How do you grip a surface where greasy side chains sit among negative charges? This site on a histidine kinase from Halobacteriales mixes aromatic and aliphatic residues with glutamates and aspartates. Covering the first kind is usually favorable, while the second kind is costly to pull away from water without a polar partner.

The target, possibly a single domain of the kinase, was: MSGDEAADATDELARLRATSDWLERALAASDTYAWNWDLETDTVERHPSFEELFGLDAEELEPLFENFFDRVRPEDREAVEAAFEAAAEEGSTYEVQYAIRTGDGSWGWLDGRGEVVTDEDGEPTRVLGTTRRIPGPENA

The starting binder, a nanobody, was: QVQLVESGGGLVQAEGSLRLSCLVSGDISGFLSIGWYRQAPGKQREFVARIIFKSFTVYADSVRGRFTISKDNSKKTLYLQMGSLQPEDTAVYYCRLDVDDLYWGQGTQVTVSS

The predicted pose of the binder on its target:
Amino acid sequence: MSGDEAADATDELARLRATSDWLERALAASDTYAWNWDLETDTVERHPSFEELFGLDAEELEPLFENFFDRVRPEDREAVEAAFEAAAEEGSTYEVQYAIRTGDGSWGWLDGRGEVVTDEDGEPTRVLGTTRRIPGPENA
Amino acid sequence: QVQLVESGGGLVQAEGSLRLSCLVSGDISGFLSIGWYRQAPGKQREFVARIIFKSFTVYADSVRGRFTISKDNSKKTLYLQMGSLQPEDTAVYYCRLDVDDLYWGQGTQVTVSS
């Protein structure tokens, strides 16, 4: 890689980091984070950091989807599963509201929305979406 | 505790087929996913296929269209139907269950001759 090519790559990286930063700030302002669930590795990448949003740090929601799913309120798990399976089968928008156990042990209510991403052969490879904190049901 | 026992491996000619089985013993209620991984000599273990939840299947690019994962809950058995086998599919195939912890089987050898 020449010096000009190295300098161009460094400028592009700085631009991408700046774009990522303002996008994360915009999402956080709406009590929202974006997520990317890689179905092959079973890992979830989340942006922005959700420590301030949900009372959990990144280490408590390790990248594995199972660590998140274990925090979902047991009576909501079937609905979450059904929403993902329906979105995958129909190619439609995933949407479900549910509660998770937060860092202080209380329930936090969430609205998850996303889509199943497929490859050129129509096979699911990822699920992309957002999750926003919402008020729970009245006196739920 | 959970134990996984793979079977069905063997020697097969290129373009041939094999069906692998993974018998799951113990309590498997509430598992998140179950699937197959493989490891060729001198290489890292790689993902092959997985069932997430009840029926949400995911395949590695290298096996899509040739392999089919399925399970029979009444028999507590996970299957991998492998078709159009190539020498590059030669590996030890492992069953993995993801519930409270990760559980691995001991593996079954698949050898595809050219």

Every structure and binding effect described here came from computation, and none from experiment. Residues are numbered sequentially along each chain, not by an antibody scheme.

In the starting model, the binder's CDR2 loop supplied most of the interface, laying I52, F53, F56 and V58 across a target patch that included W37, L39, F65, F69 and F84. The binder's L32, in CDR1, rested against target F65 and E66. From the framework, F47 lay against target E40 and R64 formed a salt bridge with target D119. Each round tested a mutation on the best design so far, the current lead.

Round 1 tried R50Y, which gave a far poorer predicted binder. The CDR2 arginine had hydrogen-bonded to the backbone of target L39 and E40, and with tyrosine there was no reliable model of the complex. A rigid ring probably could not reproduce the reach and geometry of arginine's donors.

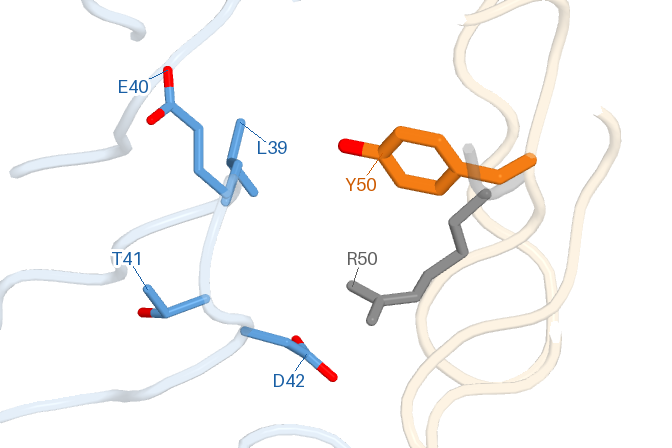
R50Y near target L39, E40 and D42, with the old side chain in gray, the new one in orange and target residues in blue. Dashes in these pictures mark polar contacts in a single prediction; the description keeps to bonds found in a majority of the models.

In round 2, S55V made the nanobody a poorer predicted binder. This CDR2 serine had made a backbone hydrogen bond to target E85. Valine has the same backbone atoms, so its branched side chain may have crowded the loop, though the variant's placement was too uncertain to tell.

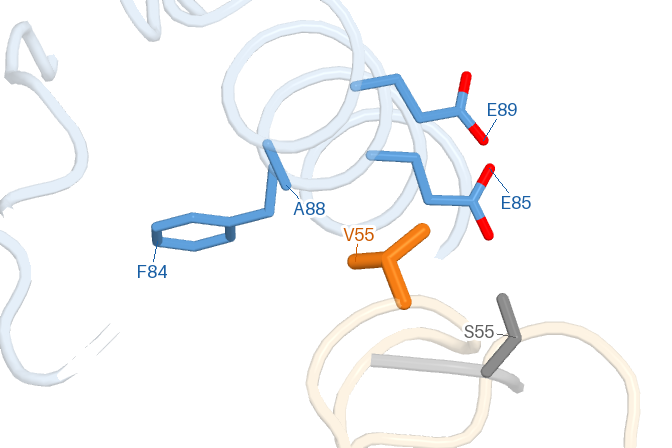
S55V beside target F84, E85, A88 and E89.

F53Y, in round 3, produced a far poorer predicted binder. The phenylalanine had nestled among target F65, F69 and F84, touching E81 and E85 as well. The tyrosine version could not be positioned with confidence, but a plausible problem was the cost of burying its hydroxyl among aromatic rings.

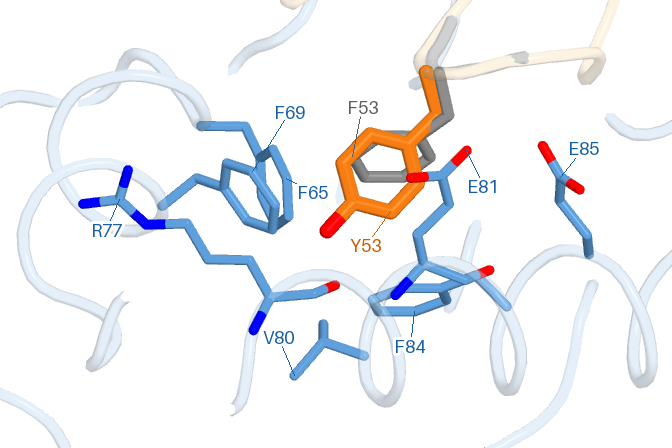
F53Y laid onto the earlier design's pose, among target F65, F69, E81 and F84.

Round 4 put F53L at the same position and also returned a far poorer predicted binder. No dependable pose emerged. Leucine is nonpolar but smaller and not flat, which suggested that the pocket formed by target F65, F69 and F84 called for shape as well as hydrophobicity.

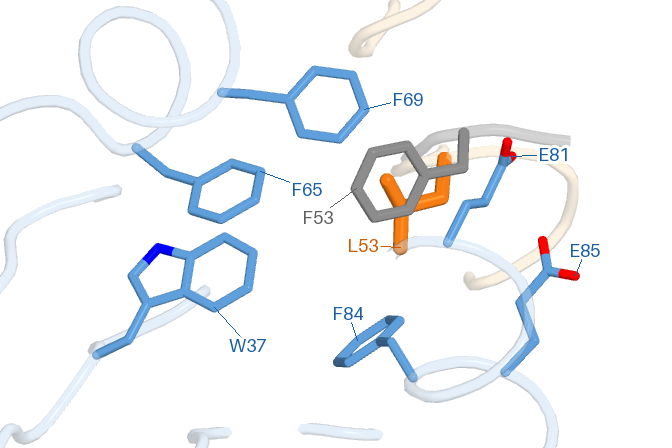
F53L with target W37, F65, F69 and F84.

With R50M, round 5 yielded a far poorer predicted binder, leaving the starting design as the current lead. Methionine is long and flexible like arginine, but it is uncharged and its side chain cannot donate hydrogen bonds to the backbone of target L39 and E40. That loss was a likely cause, although the model settled on no clear arrangement.

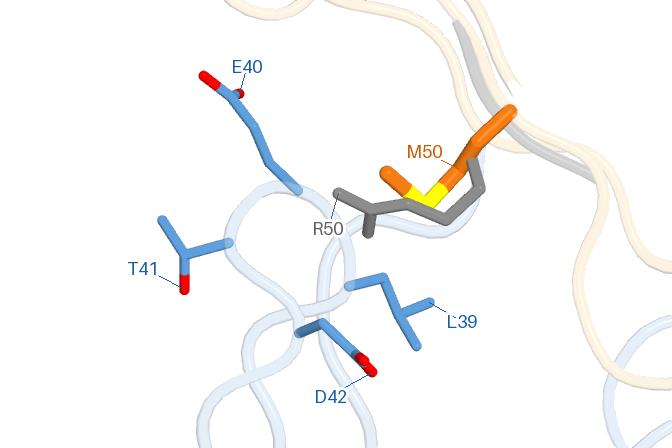
R50M overlaid on the earlier design's pose, next to target L39, E40 and D42.

Round 6 introduced Y59R, and the result was a better predicted binder. The tyrosine, at the end of CDR2, had made no consistent contact with the target. Arginine formed a salt bridge and a backbone hydrogen bond with target E123, apparently putting an idle position to work at the site's acidic edge. Y59R joined the current lead.

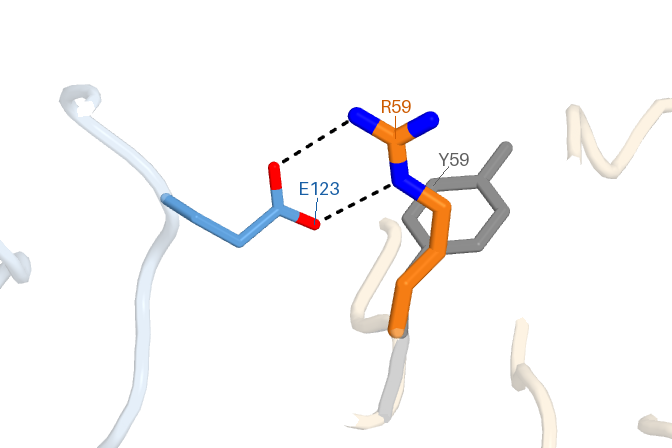
Y59R and target E123.

F56I followed in round 7 and made a better predicted binder. In CDR2, phenylalanine had touched target L39, A88, V116 and P124. Isoleucine kept A88 and P124 but traded the others for F84 and E85. Meanwhile, binder I52 reached target L39, binder V58 reached target E40, and binder D61 no longer sat near the similarly charged target D119. The loop seemed to have settled more comfortably, and F56I was carried forward.

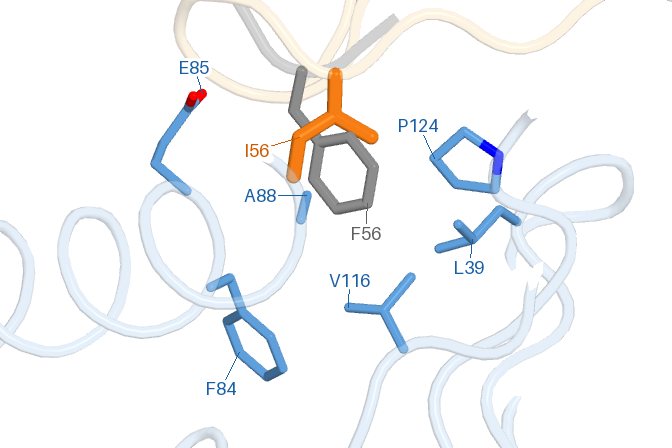
F56I among target L39, F84, E85, A88, V116 and P124.

In round 8, V58M left the design a poorer predicted binder. Both valine and methionine lay against target L39 and E40 from this CDR2 position, so the contacts did not explain the drop.

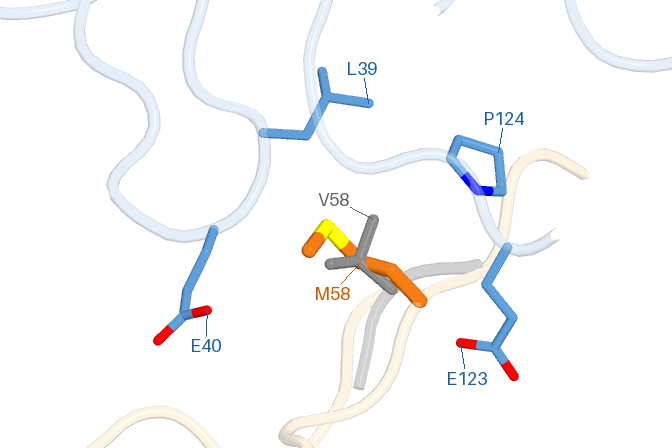
V58M near target L39, E40, E123 and P124.

Round 9 revisited F53Y on the updated lead, where it again gave a far poorer predicted binder. Tyrosine retained contact with target W37, F69, E81, F84 and E85 but lost F65. A new backbone hydrogen bond from binder K54 to target E81 did not make up for it. The hydroxyl may have kept the ring from seating fully.

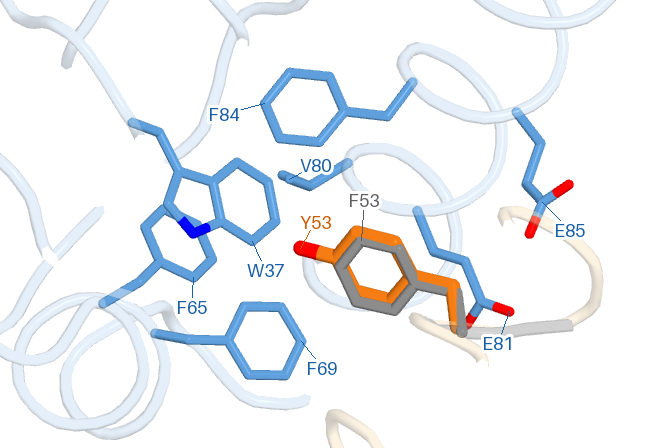
F53Y surrounded by target W37, F65, F69, E81 and F84.

The mutation in round 10, I52P, resulted in a far poorer predicted binder. Isoleucine had covered target W37 and L39, whereas the proline variant had no trustworthy placement. Proline offers less nonpolar reach and restricts the backbone, so it could have both weakened the packing and distorted CDR2.

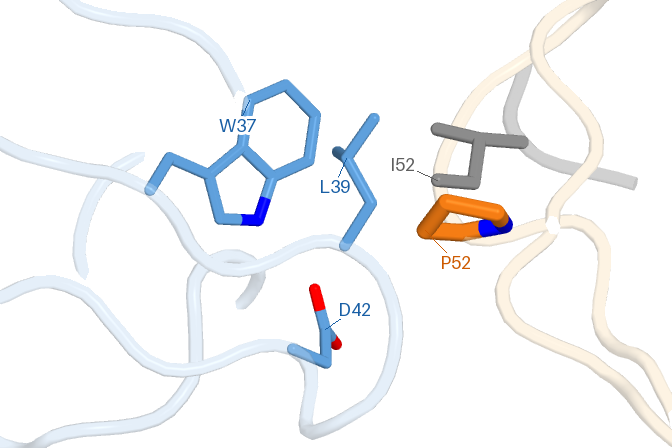
I52P beside target W37, L39 and D42.

Round 11 tested V58S, a poorer predicted binder than the current lead. Serine still touched target L39 and even hydrogen-bonded to its backbone, but gave up valine's contact with E40. Since the longer methionine had also fallen short, a compact nonpolar side chain appeared to suit this spot.

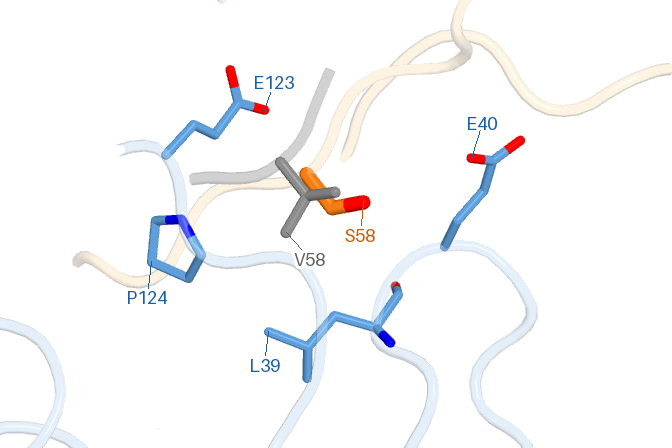
V58S with target L39, E40, E123 and P124.

When round 12 made the I52S mutation, the nanobody became a far poorer predicted binder. The bound arrangement was uncertain once more. Serine lacks proline's backbone constraint, so the simplest explanation for both results was the loss of isoleucine's nonpolar bulk against target W37 and L39.

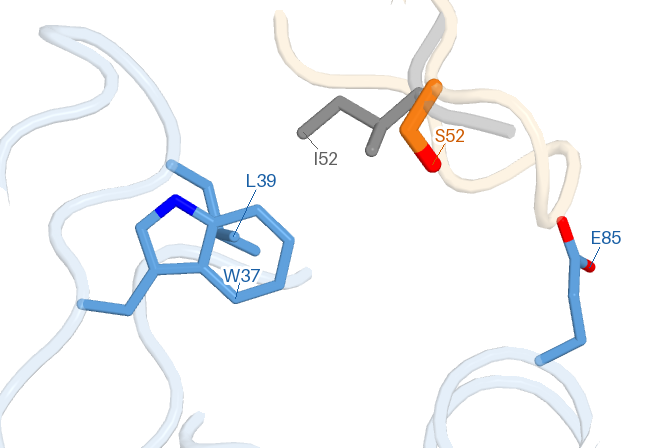
I52S placed on the earlier design's pose, near target W37, L39 and E85.

Round 13 returned to F53L and got a poorer predicted binder. Where phenylalanine had engaged target W37, F65, F69, E81, F84 and E85, leucine held on to E81 alone. Binder L32 also lost touch with target F65. The smaller side chain seemed to leave the aromatic pocket unfilled.

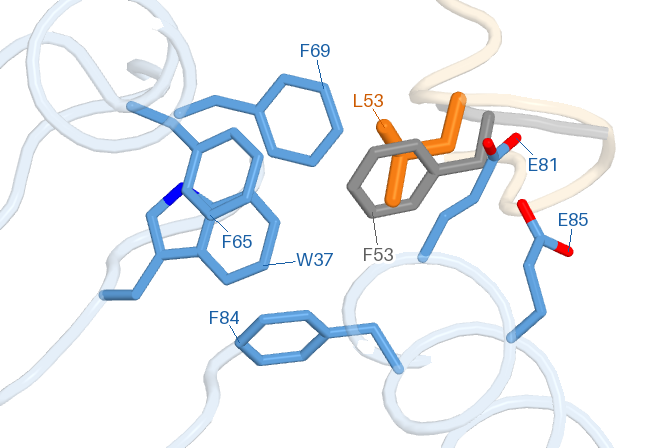
F53L among target W37, F65, F69, E81 and F84.

After K54R in round 14, the design was about as good a predicted binder as before. Arginine preserved this CDR2 position's backbone hydrogen bond to target E85 and added packing and a salt bridge with the same residue. Perhaps the new ion pair only repaid the cost of shedding water. The current lead kept its lysine.

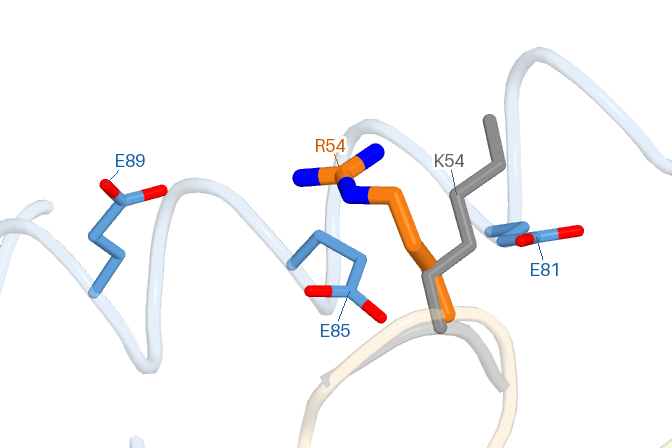
K54R next to target E81, E85 and E89.

Round 15 retried R50Y, and a far poorer predicted binder came back. Arginine had been hydrogen-bonding to the backbone of target L39, while tyrosine found no lasting partner. Binder I52 slipped off L39, and binder D61 came close to the negative charge of target E40. A new salt bridge between binder D100 and target R77 was evidently too little compensation.

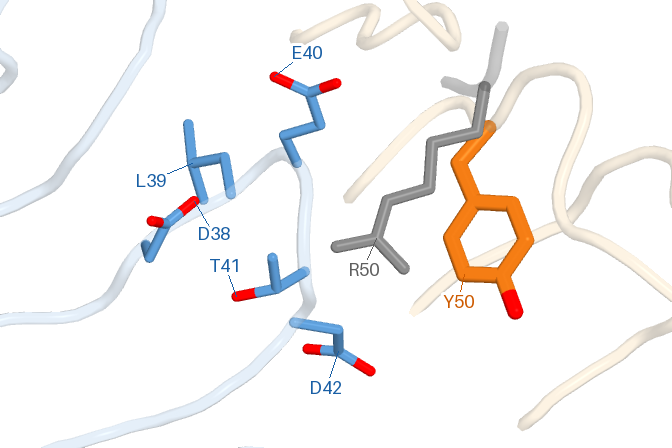
R50Y alongside target D38, L39, E40, T41 and D42.

In round 16, D98K produced a better predicted binder. The CDR3 aspartate had sat near target D42 and E66, acid facing acid. Lysine instead lay against E66 and formed a salt bridge with target D70. Binder R96 also paired with target E66, and binder D100 with target R77, although binder D61 drew near target E40. Reversing the charge probably both relieved repulsion and added attraction, effects this mutation could not separate. D98K entered the current lead.

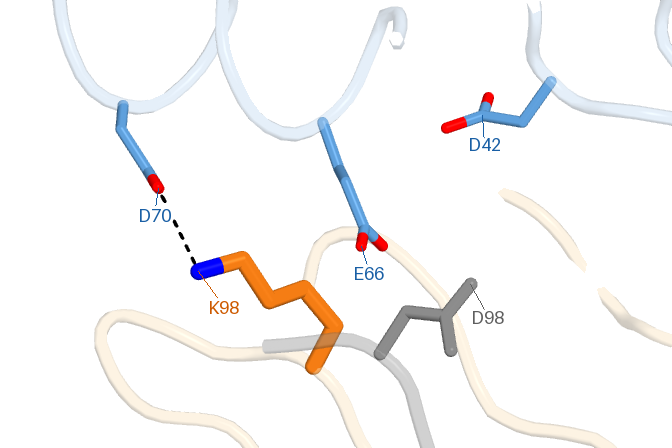
D98K with target D42, E66 and D70.

Round 17 applied F53L to this new lead and gave a far poorer predicted binder. Leucine reached target F69, E81 and F84 but missed F65 and E85. Binder L32 lost target F65 too, and binder D100 parted from target R77, while binder K54 gained a backbone hydrogen bond to target E81. Better charge matching elsewhere did not appear to make the ring dispensable.

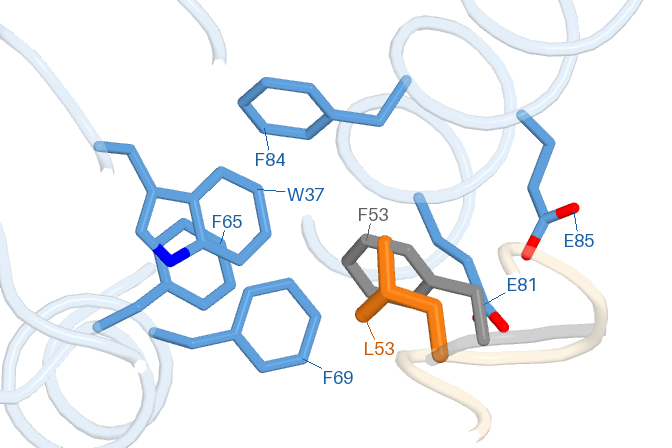
F53L near target F65, F69, E81, F84 and E85.

I56W, in round 18, made a comparable predicted binder, so isoleucine stayed. Tryptophan kept target F84, A88 and P124, dropped E85, and spread onto W37, L39, V116 and V127. Binder F53 gained target W37, while binder K54 lost its packing against target E81. Broader contact brought no clear benefit. Isoleucine and tryptophan both reached target F84, which the original phenylalanine had not, hinting that placement mattered more than size.

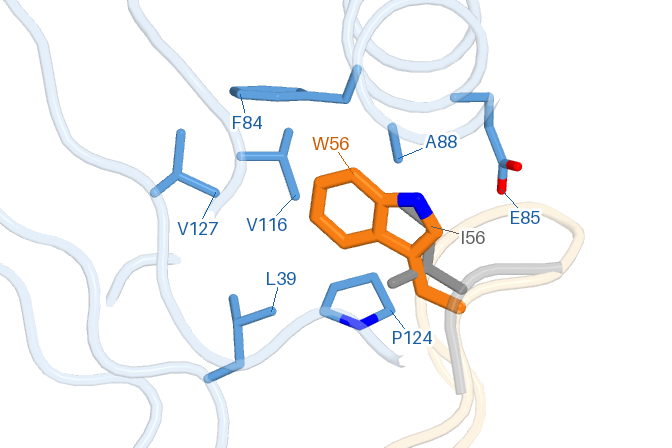
I56W among target L39, F84, A88, V116, P124 and V127.

The best design overall carried Y59R, F56I and D98K. It was a far better predicted binder than the starting nanobody, and its interface was modelled with confidence.

Its sequence was: QVQLVESGGGLVQAEGSLRLSCLVSGDISGFLSIGWYRQAPGKQREFVARIIFKSITVRADSVRGRFTISKDNSKKTLYLQMGSLQPEDTAVYYCRLKVDDLYWGQGTQVTVSS

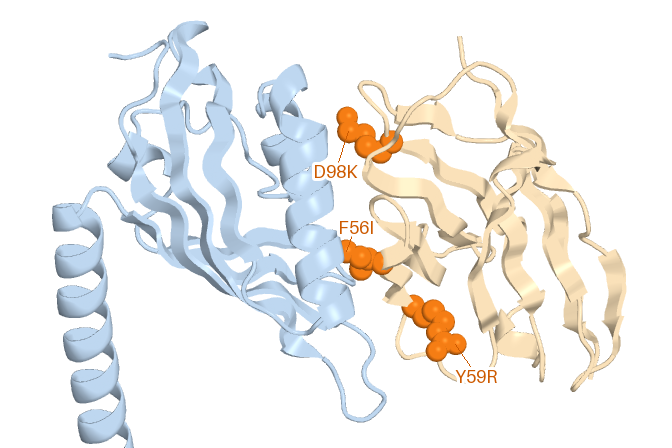
The whole final complex, with the target in pale blue, the binder in pale orange and the side chains that differ from the start as orange spheres.

For this target, the predictions favor a closely fitted nonpolar center in CDR2. On the binder, that means phenylalanine at 53 for the pocket of target F65, F69 and F84, isoleucine at 52 over target W37 and L39, and a compact valine at 58. Position 56 has more freedom, with isoleucine and tryptophan faring alike and phenylalanine less well. The favored polar anchors are arginine at binder position 50, bonding to the target backbone around L39, and a small serine at 55 beside target E85.

Around that center, the predictions favor positive charge where it meets an acid: arginine at binder position 59 for target E123, and lysine at 98 for target D70. Either lysine or arginine serves at binder position 54. They argue against an acid at 98, tyrosine or leucine at 53, proline or serine at 52, methionine or serine at 58, valine at 55, and trading the arginine at 50 for a neutral side chain.